Side-chain swaps in an antibody Fv against a DUF1883 domain-containing protein

The starting design is an antibody Fv: VH: QVQLVESGGGLIQPGGSLRLSCAVSGFTFSNYGMTWVRQAPGKGLEWVSVITPLGIIRYADSVVGRFTISRDNSKNTLYLQMNSLRAEDTAVYYCASLGDGNVGGDSIFYWGQGTLVTVSS VL: DIQMTQSPSTLSASVGDRVTITCRASQSILNVLAWYQQKPGKAPKLLIYDADTLQSGVPSRFSGSGSGTEFTLTISSLQPDDFATYYCQQYLNPLVWTFGQGTKVDIK

Its target is a DUF1883 domain-containing protein: MSNFIHSREFLSAGDIVIVECDHQCNVRVMDDANFQDYRRGGQHRYYGGFYQRLPARIAIPHDGYWNTTIDLGGGRANIRYNIGYLKNRAA

Structure prediction before any mutation:
């Protein structure tokens, strides 16, 4: 089991990633390239951050595949969570 | 302390244009998403448009294609360009701030006092 | 879009009464709901956010409850300053906000 929870989804600009978690956590939304860097422990760019209050609600800036991660600052823990999506109004 | 002050309202004929401004002070403007909410006389609150700190923009169906939201972070000012105005656009227009300037932040709202737009022949 | 429906639309009450206003969402909004108070000629004022958290400076006679699709604003003992219109609002979608139609609390 990795030290983070991960979901990859194709999303459009203005779609919303909804993350529920029963613990304060880091929630990051990244393109594929930045997710590879995140996995390697390298520098990466992301949307989101540390959330003291949940749910996290993160808007997608442009179309593409997006990677959502949940972590507790490097540790492993059993947490209850959900990663969901609100789609903007489709064409 | 936080202040949001709207200006630019007035009387305009249908089909006309107005530009609303909202001057913001008391916080780091560039960290906050901003929104316009309107209220027709005697009616409830209606969301109009939002612009996030990262530049993501959305509009209510009733105004899309006619209204343009924008911000100038160097002037701490939010704008609403309203074109092709209709009688149903008559309302008090409120400037408001999103929570802590992040889409995933708190929903702490600061509201301006509003500026009246009247669209009438 | 997430639709918000308040009830009642209007209520009459006396000073000292317990007042309850309900708000129903067309789909779950978790706890991501705010309540606003608006007096005539004034901007709305935030009372409660995240369904049950009082904004700073709001009297403790105001309380909120609910999650999912059903939410309640309660004023435990109505005061003269509380005669106003109250709105609920979902912000689960931070790019598309929806307000309830409002509840006017009138003096009996």
């Amino acid at each position: 089991m990795s030290n983070f929870i991960h979901s990859r989804e194709f999303l459009s600009a203005g779609d919303i990633v909804i993350v529920e978690c029963d613990h304060q956590c880091n929630v990051r939304v990244m393109d594929d390239a930045n997710f590879q860097d995140y996995r390697r422990g390298g520098q990466h760019r992301y949307y989101g951050g540390f959330y003291q209050r949940l749910p996290a609600r993160i808007a997608i800036p442009h179309d593409g595949y997006w990677n959502t991660t949940i972590d507790l600052g490097g540790g492993r823990a059993n947490i209850r969570y959900n990663i969901g999506y609100l789609k903007n109004r489709a064409a | 302390q936080v202040q949001l002050v709207e200006s630019g309202g007035g009387l305009i004929q249908p089909g006309g244009s107005l530009r609303l401004s909202c001057a913001v002070s008391g916080f780091t403007f560039s960290n906050y998403g901003m929104t316009w909410v309107r209220q027709a006389p005697g009616k409830g609150l209606e969301w109009v448009s939002v612009i996030t700190p990262l530049g993501i923009i959305r509009y209510a169906d009733s105004v899309v294609g006619r209204f343009t939201i924008s911000r100038d972070n160097s002037k701490n000012t939010l704008y609403l360009q309203m074109n092709s105005l209709r009688a149903e656009d008559t309302a008090v227009y409120y400037c408001a701030s999103l929570g802590d300037g992040n889409v995933g932040g708190d929903s702490i709202f600061y509201w301006g006092q509003g500026t009246l737009v009247t669209v009438s022949s | 879009d997430i639709q918000m429906t308040q009830s009642p639309s209007t209520l009459s009450a006396s000073v000292g009464d317990r007042v309850t206003i309900t708000c129903r969402a067309s789909q779950s909004i978790l706890n991501v709901l705010a309540w606003y108070q608006q007096k005539p000629g004034k901007a709305p004022k935030l009372l409660i956010y995240d369904a049950d958290t009082l904004q700073s400076g709001v009297p403790s006679r105001f309380s909120g409850s609910g999650s999912g699709t059903e939410f309640t604003l309660t004023i435990s003992s109505l005061q003269p300053d509380d005669f106003a219109t109250y709105y609920c609002q979902q912000y689960l979608n931070p790019l598309v906000w929806t307000f309830g139609q409002g509840t006017k609390v009138d003096i009996k």

Nothing here is measured; all structures and outcomes are computed predictions. Numbering runs sequentially along each chain, with binder residues marked heavy or light.

The Fv sits across the target's strands and adjoining loops. In CDR-L3, light L92, N93, P94 and L95 cover a largely nonpolar patch that includes target I16, I18, A59 and L86. Light L30 and V32 meet target P55, and light D50 forms a salt bridge with target R53. Light Y91 and heavy G105 make backbone hydrogen bonds to target R57. Heavy I56 and V103 rest on target A59, and heavy L54 on target Y47.

Trial 1. Introducing light V32F sharply decreases predicted affinity. The valine lies against target P55 and R57, and with phenylalanine there the Fv has no reliable placement. The ring may be hard to accommodate among these neighbours. The starting design remains the current lead.

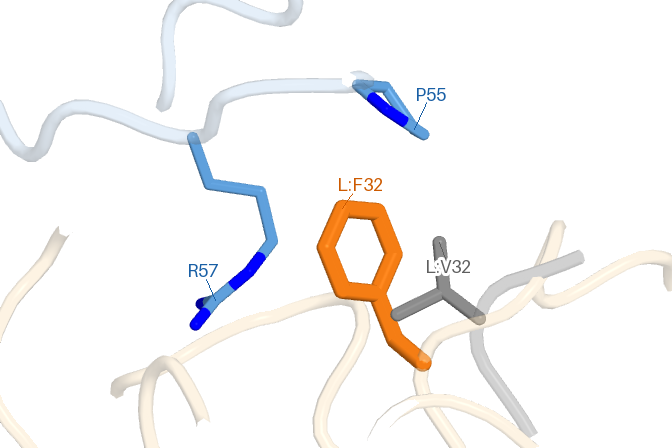
Light V32F beside target P55 and R57, with the old side chain gray, the new one orange and target residues blue. In every panel, a dashed line is a polar contact in that particular model; the text goes by what most predictions agree on, which may be fewer bonds.

Trial 2. Once heavy G55D, light N31Y and light P94L are made, the binder is expected to grip far more loosely than the current lead. Beforehand, heavy G55 has no stable contact, light N31 grazes target L54 and P55, and light P94 rests on target I16 and R57. The variant's pose is too uncertain to show a cause, and it is dropped.

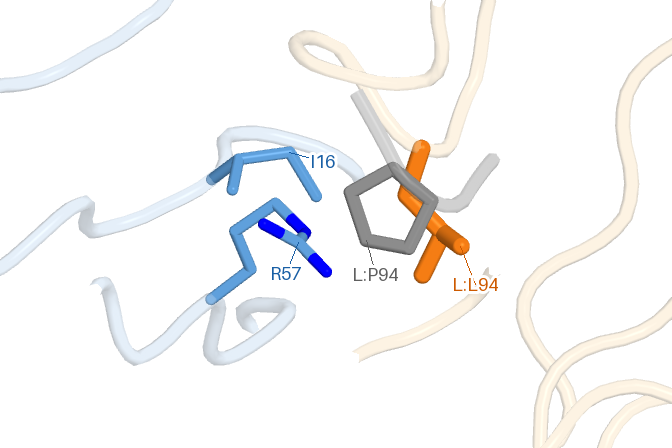
Light P94L with target I16 and R57.

Trial 3. The variant with light L30F, N31H and V32F shows a predicted gain in affinity. Light F30 keeps target E20 and P55, light F32 keeps target P55 and R57, and light H31 now leans on target R53, whose salt bridge passes from light D50 to light D52. Light L92 trades packing on target I18 for a backbone hydrogen bond to target R57, and heavy L54 leaves target Y47. Given trial 1, light F32 apparently depends on one or both neighbouring swaps. This becomes the current lead.

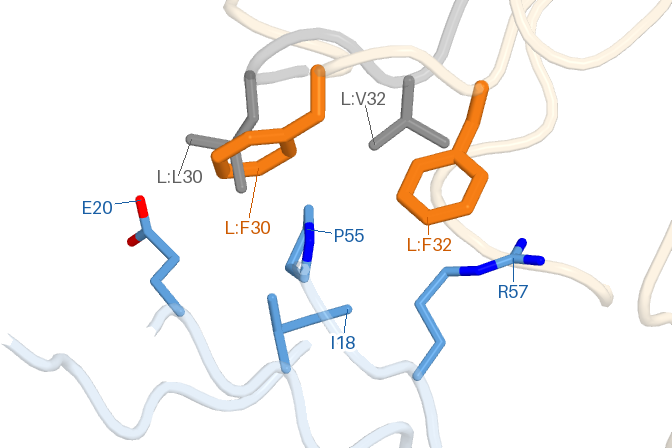
Light L30F and V32F with target I18, E20, P55 and R57.

Trial 4. For the bound Fv, light F32W, Y91W and L92N together are modelled as strongly affinity-reducing. All three old residues engage target R57, light F32 by packing and the others through backbone hydrogen bonds. No dependable pose emerges, perhaps because two tryptophans crowd this spot. None is kept.

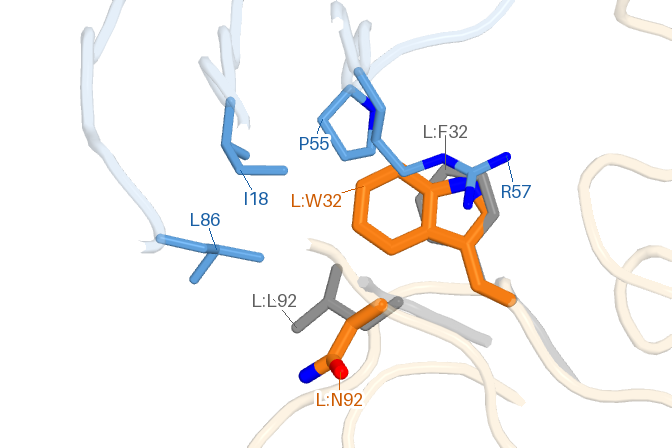
Light F32W and L92N, laid onto the earlier design's pose, with target I18, P55, R57 and L86.

Trial 5. Introducing heavy R58Y with light L92E and L95M greatly lowers predicted affinity. The hydrogen bond from heavy 58 moves from the backbone of target A13 to that of G14, while light E92 retains the backbone bond to target R57. Light M95 leaves target G14 and I16 for N88, and light P94 loses target R57. Uncovering nonpolar surface and adding a charge nearby could both cost. The current lead stands.

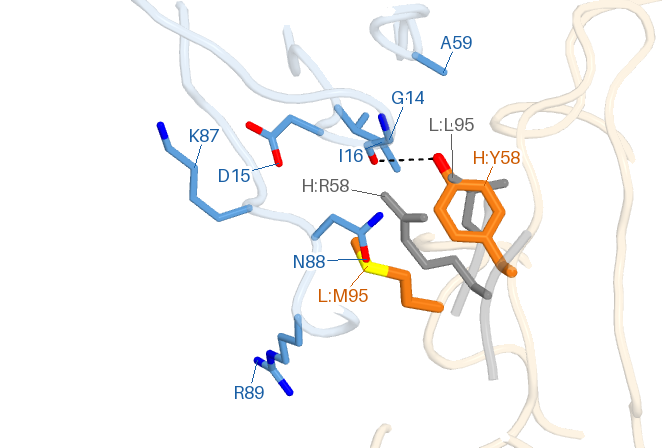
Heavy R58Y and light L95M with target residues including G14, I16 and N88.

Trial 6. With light F30L, F32H and D50E made, the modelled grip is much looser than the current lead's. The two phenylalanines had covered target E20, P55 and R57, while light D50 only brushed target R53. The variant cannot be placed with confidence and is dropped; losing nonpolar rings around the proline is a plausible cause.

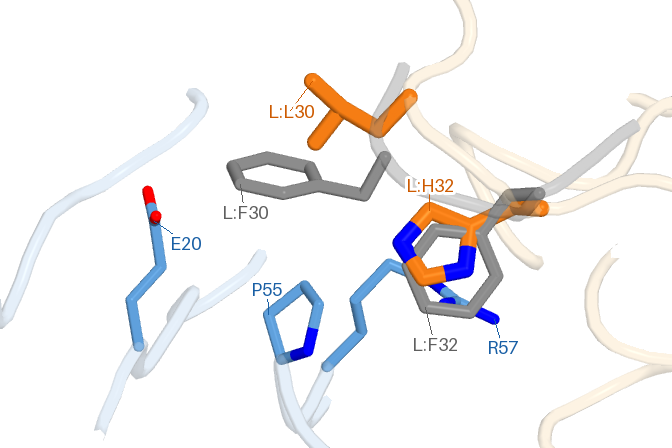
Light F32H and F30L with target E20, P55 and R57.

Trial 7. The variant with light Y91H, N93T and V96F gives a computed loss in affinity. Light H91 lacks the backbone bond to target R57, light T93 only skims target L86, and light F96 finds no lasting partner. Light P94 also loses target I16 and R57. New packing elsewhere, on target I18, P55 and P61, seemingly cannot offset a loosened CDR-L3. The current lead stays.

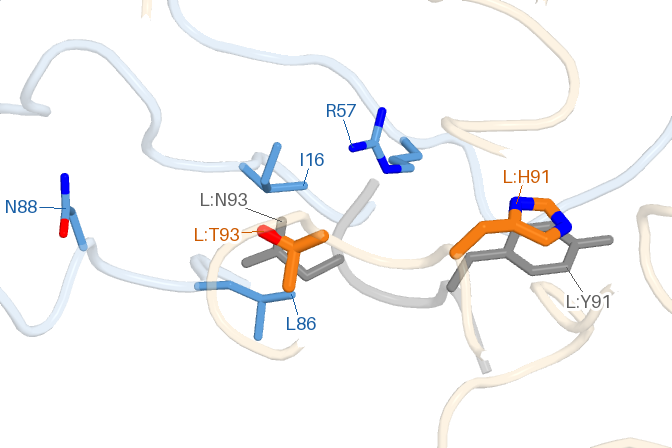
Light N93T and Y91H with target I16, R57, L86 and N88.

Trial 8. In the complex, heavy R58G with light L92F and P94L is predicted to enhance affinity. Light F92 spreads over target I18, R57 and L86 in place of a backbone bond, and light L94 keeps target I16 and R57. Heavy G58 gives up the bond to target A13, while heavy L54 regains target Y47 and heavy I56 settles on target A59 and P61. Broader nonpolar packing may outweigh the lost polar links, which include the light D52 salt bridge, though no swap is isolated. All three enter the current lead.

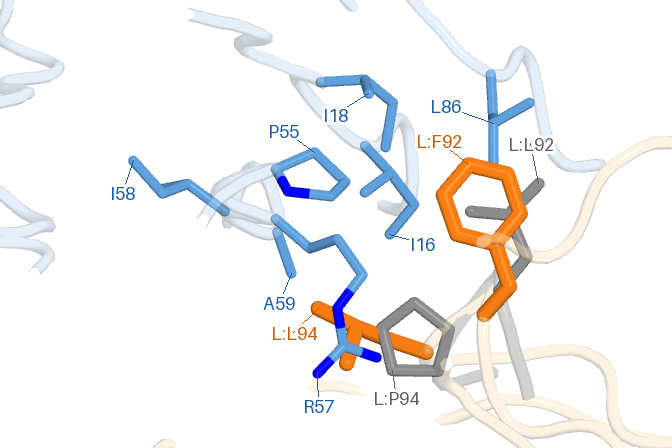
Light L92F and P94L with target residues including I16, I18, R57 and L86.

Trial 9. Introducing heavy L54F with light Y91L and F92I causes a large drop in predicted affinity. Heavy F54 comes away from target Y47, and heavy I56 from target A59. Light L91 preserves the backbone bond to target R57, but light I92 reaches only target I18 and R57, missing L86. Isoleucine may span this patch less well than a ring. The swaps are discarded.

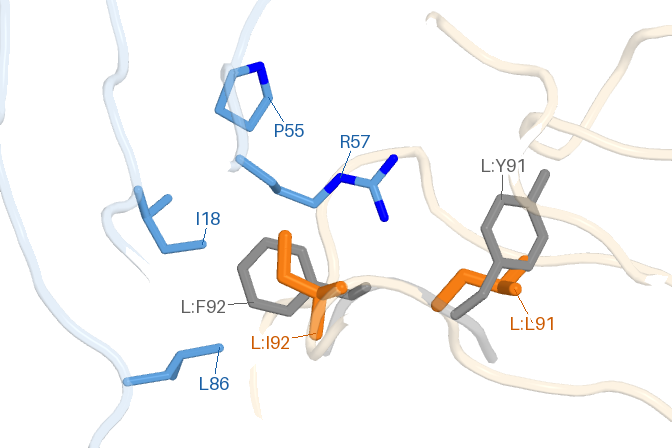
Light F92I and Y91L with target I18, P55, R57 and L86.

Trial 10. Once heavy I56M, light H31Y and light N93D are made, the expected grip is looser than the current lead's. Heavy M56 still covers target A59 and P61, and light Y31 still meets target R53. Light D93 stays on target L86 but exchanges a hydrogen bond to target N88 for a salt bridge with R89. These contacts do not clearly explain the loss, and nothing carries forward.

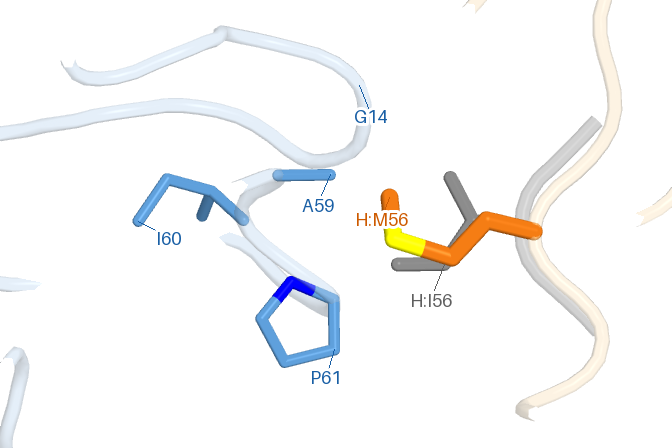
Heavy I56M with target G14, A59, I60 and P61.

Trial 11. The variant with light F30V, H31Q and L94Q shows a large predicted loss in affinity. It removes the rings lying on target E20, P55 and R53 and puts a polar amide where leucine met target I16 and R57. Either change might weaken packing, but there is no trustworthy pose to inspect. The current lead holds.

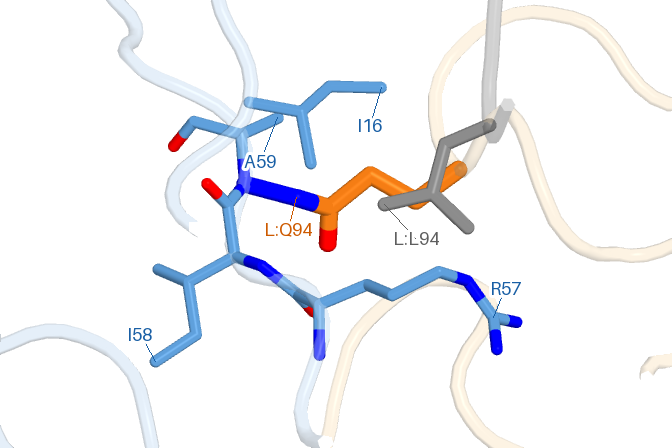
Light L94Q with target I16, R57, I58 and A59.

Trial 12. For the bound Fv, light V96Q is computed to be roughly affinity-neutral. Valine and glutamine both just graze target N88, suggesting a peripheral position. A salt bridge appears between heavy D61 and target R89 without evident benefit. The swap is not kept.

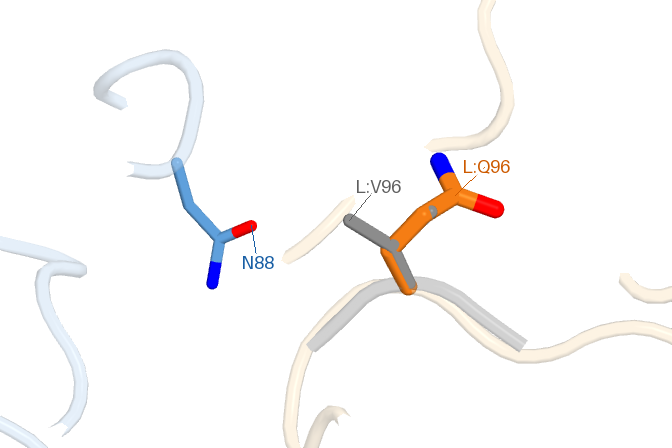
Light V96Q with target N88.

Trial 13. Introducing light H31R, F32G and F92L steeply decreases predicted affinity. The old rings lie on target R53, P55, R57, I18 and L86, and the variant finds no convincing placement. Glycine removes a packing side chain, leucine shrinks another, and arginine might repel target R53; their effects cannot be separated. The current lead is unchanged.

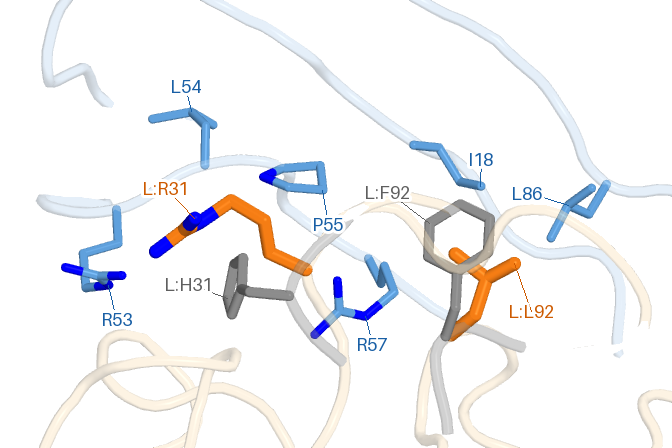
Light F92L and H31R with target I18, R53, L54, P55, R57 and L86.

Trial 14. Once heavy L54Q is made, the binder is predicted to grip more tightly than the current lead. Leucine rests on target Y47, whereas glutamine hardly reaches it, so the contacts do not explain the gain. A polar side chain may simply suit a partly exposed edge. This variant becomes the current lead.

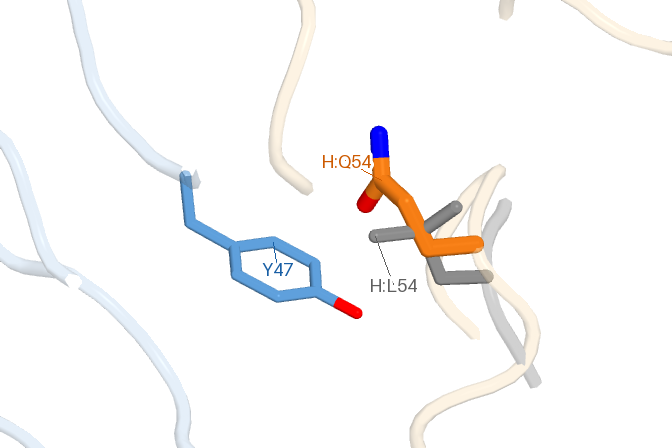
Heavy L54Q with target Y47.

Trial 15. Variant light H31Y shows essentially no change in computed affinity. Tyrosine keeps the histidine's contact with target R53 and adds target L54. Either ring seems adequate beside the arginine, and the extra contact brings no clear advantage. Histidine stays.

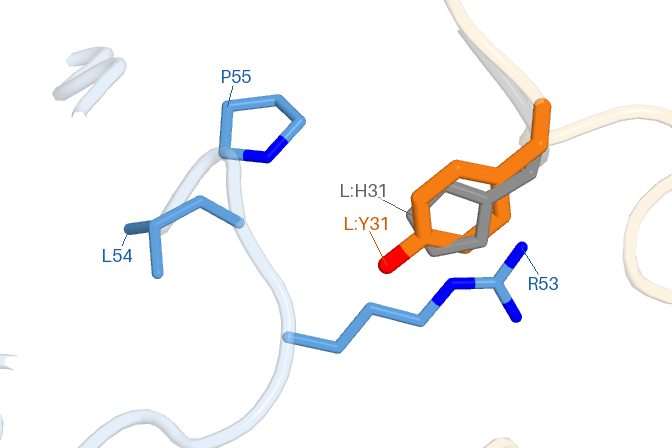
Light H31Y with target R53, L54 and P55.

Trial 16. In the complex, heavy G55D with light H31Y and F92L is modelled as affinity-reducing. Heavy 55 has no stable contact before or after. Light Y31 adds target L54 and P55, hydrogen bonding to the latter's backbone, and light D52 again pairs with target R53. Light L92 keeps target L86 and makes a backbone bond to R57, but loses the ring's packing on target I18 and R57. Since light H31Y alone is about neutral, the other swaps are likelier causes. The current lead stands.

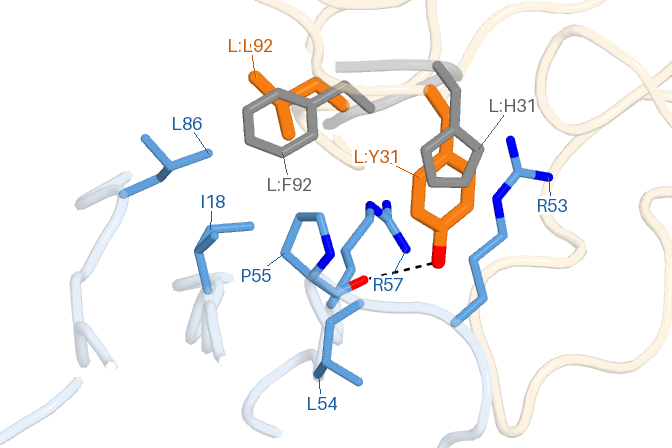
Light F92L and H31Y with target I18, R53, L54, P55, R57 and L86.

Trial 17. Introducing heavy G55D with light F92L and V96Q decreases predicted affinity. Heavy D55 again lacks a steady partner, and light Q96 only brushes target N88. Light L92 holds target I18 and L86 but swaps packing on R57 for a backbone bond. Despite new polar links to target R53, heavy I56, light N93 and light L94 lose target A59, L86 and I16 respectively. The missing ring may loosen the interface, though heavy G55D could also contribute. The swaps are dropped.

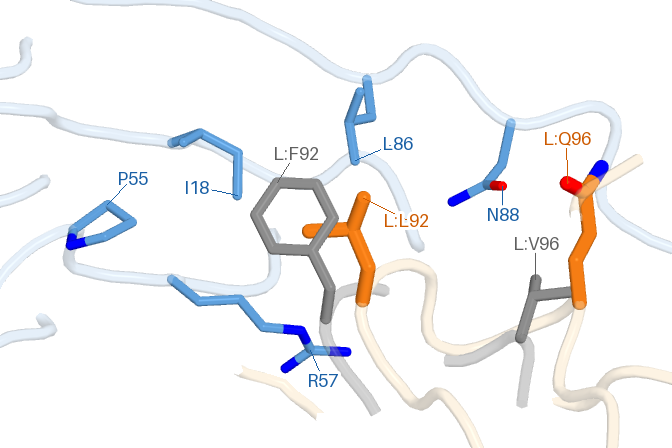
Light F92L and V96Q with target I18, P55, R57, L86 and N88.

The best design overall comes from trial 14 and is predicted to bind far better than the start. It carries heavy L54Q and R58G with light L30F, N31H, V32F, L92F and P94L.

Final design: VH: QVQLVESGGGLIQPGGSLRLSCAVSGFTFSNYGMTWVRQAPGKGLEWVSVITPQGIIGYADSVVGRFTISRDNSKNTLYLQMNSLRAEDTAVYYCASLGDGNVGGDSIFYWGQGTLVTVSS VL: DIQMTQSPSTLSASVGDRVTITCRASQSIFHFLAWYQQKPGKAPKLLIYDADTLQSGVPSRFSGSGSGTEFTLTISSLQPDDFATYYCQQYFNLLVWTFGQGTKVDIK

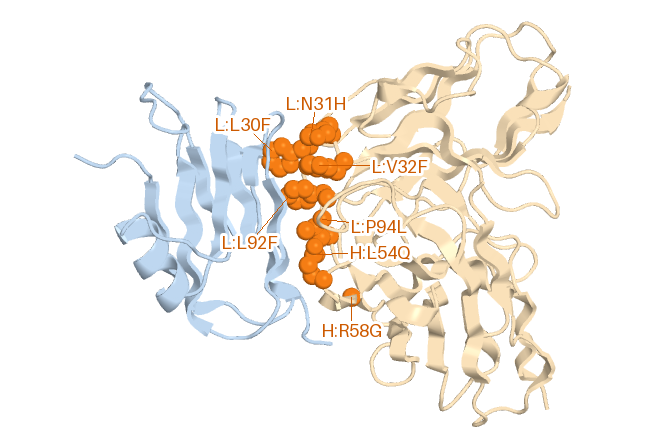
The whole final complex, with the target pale blue, the binder pale orange and side chains that differ from the start as orange spheres.

Against this target, the predictions favor aromatic and nonpolar light-chain side chains gathered around target P55, R57 and the I16, I18 and L86 patch. In CDR-L1, that means phenylalanines at light 30 and 32 together with histidine or tyrosine at light 31 against target R53. In CDR-L3, it means phenylalanine at light 92, leucines at light 94 and 95 over target I16, and light N93 hydrogen bonding to target N88. Light Y91 and heavy G105 hold target R57 through backbone bonds, heavy I56 covers target A59 and P61, and glutamine is preferred to leucine at heavy 54.

The predictions disfavor combinations that shrink the rings at light 30, 32 or 92, replace light Y91, put polar side chains at light 92 or 94, or include aspartate at heavy 55. Extra salt bridges are no dependable sign of improvement. Most of these preferences come from grouped swaps and may depend on context, as light V32F does: strongly disfavored alone, it is part of a predicted gain alongside light L30F and N31H.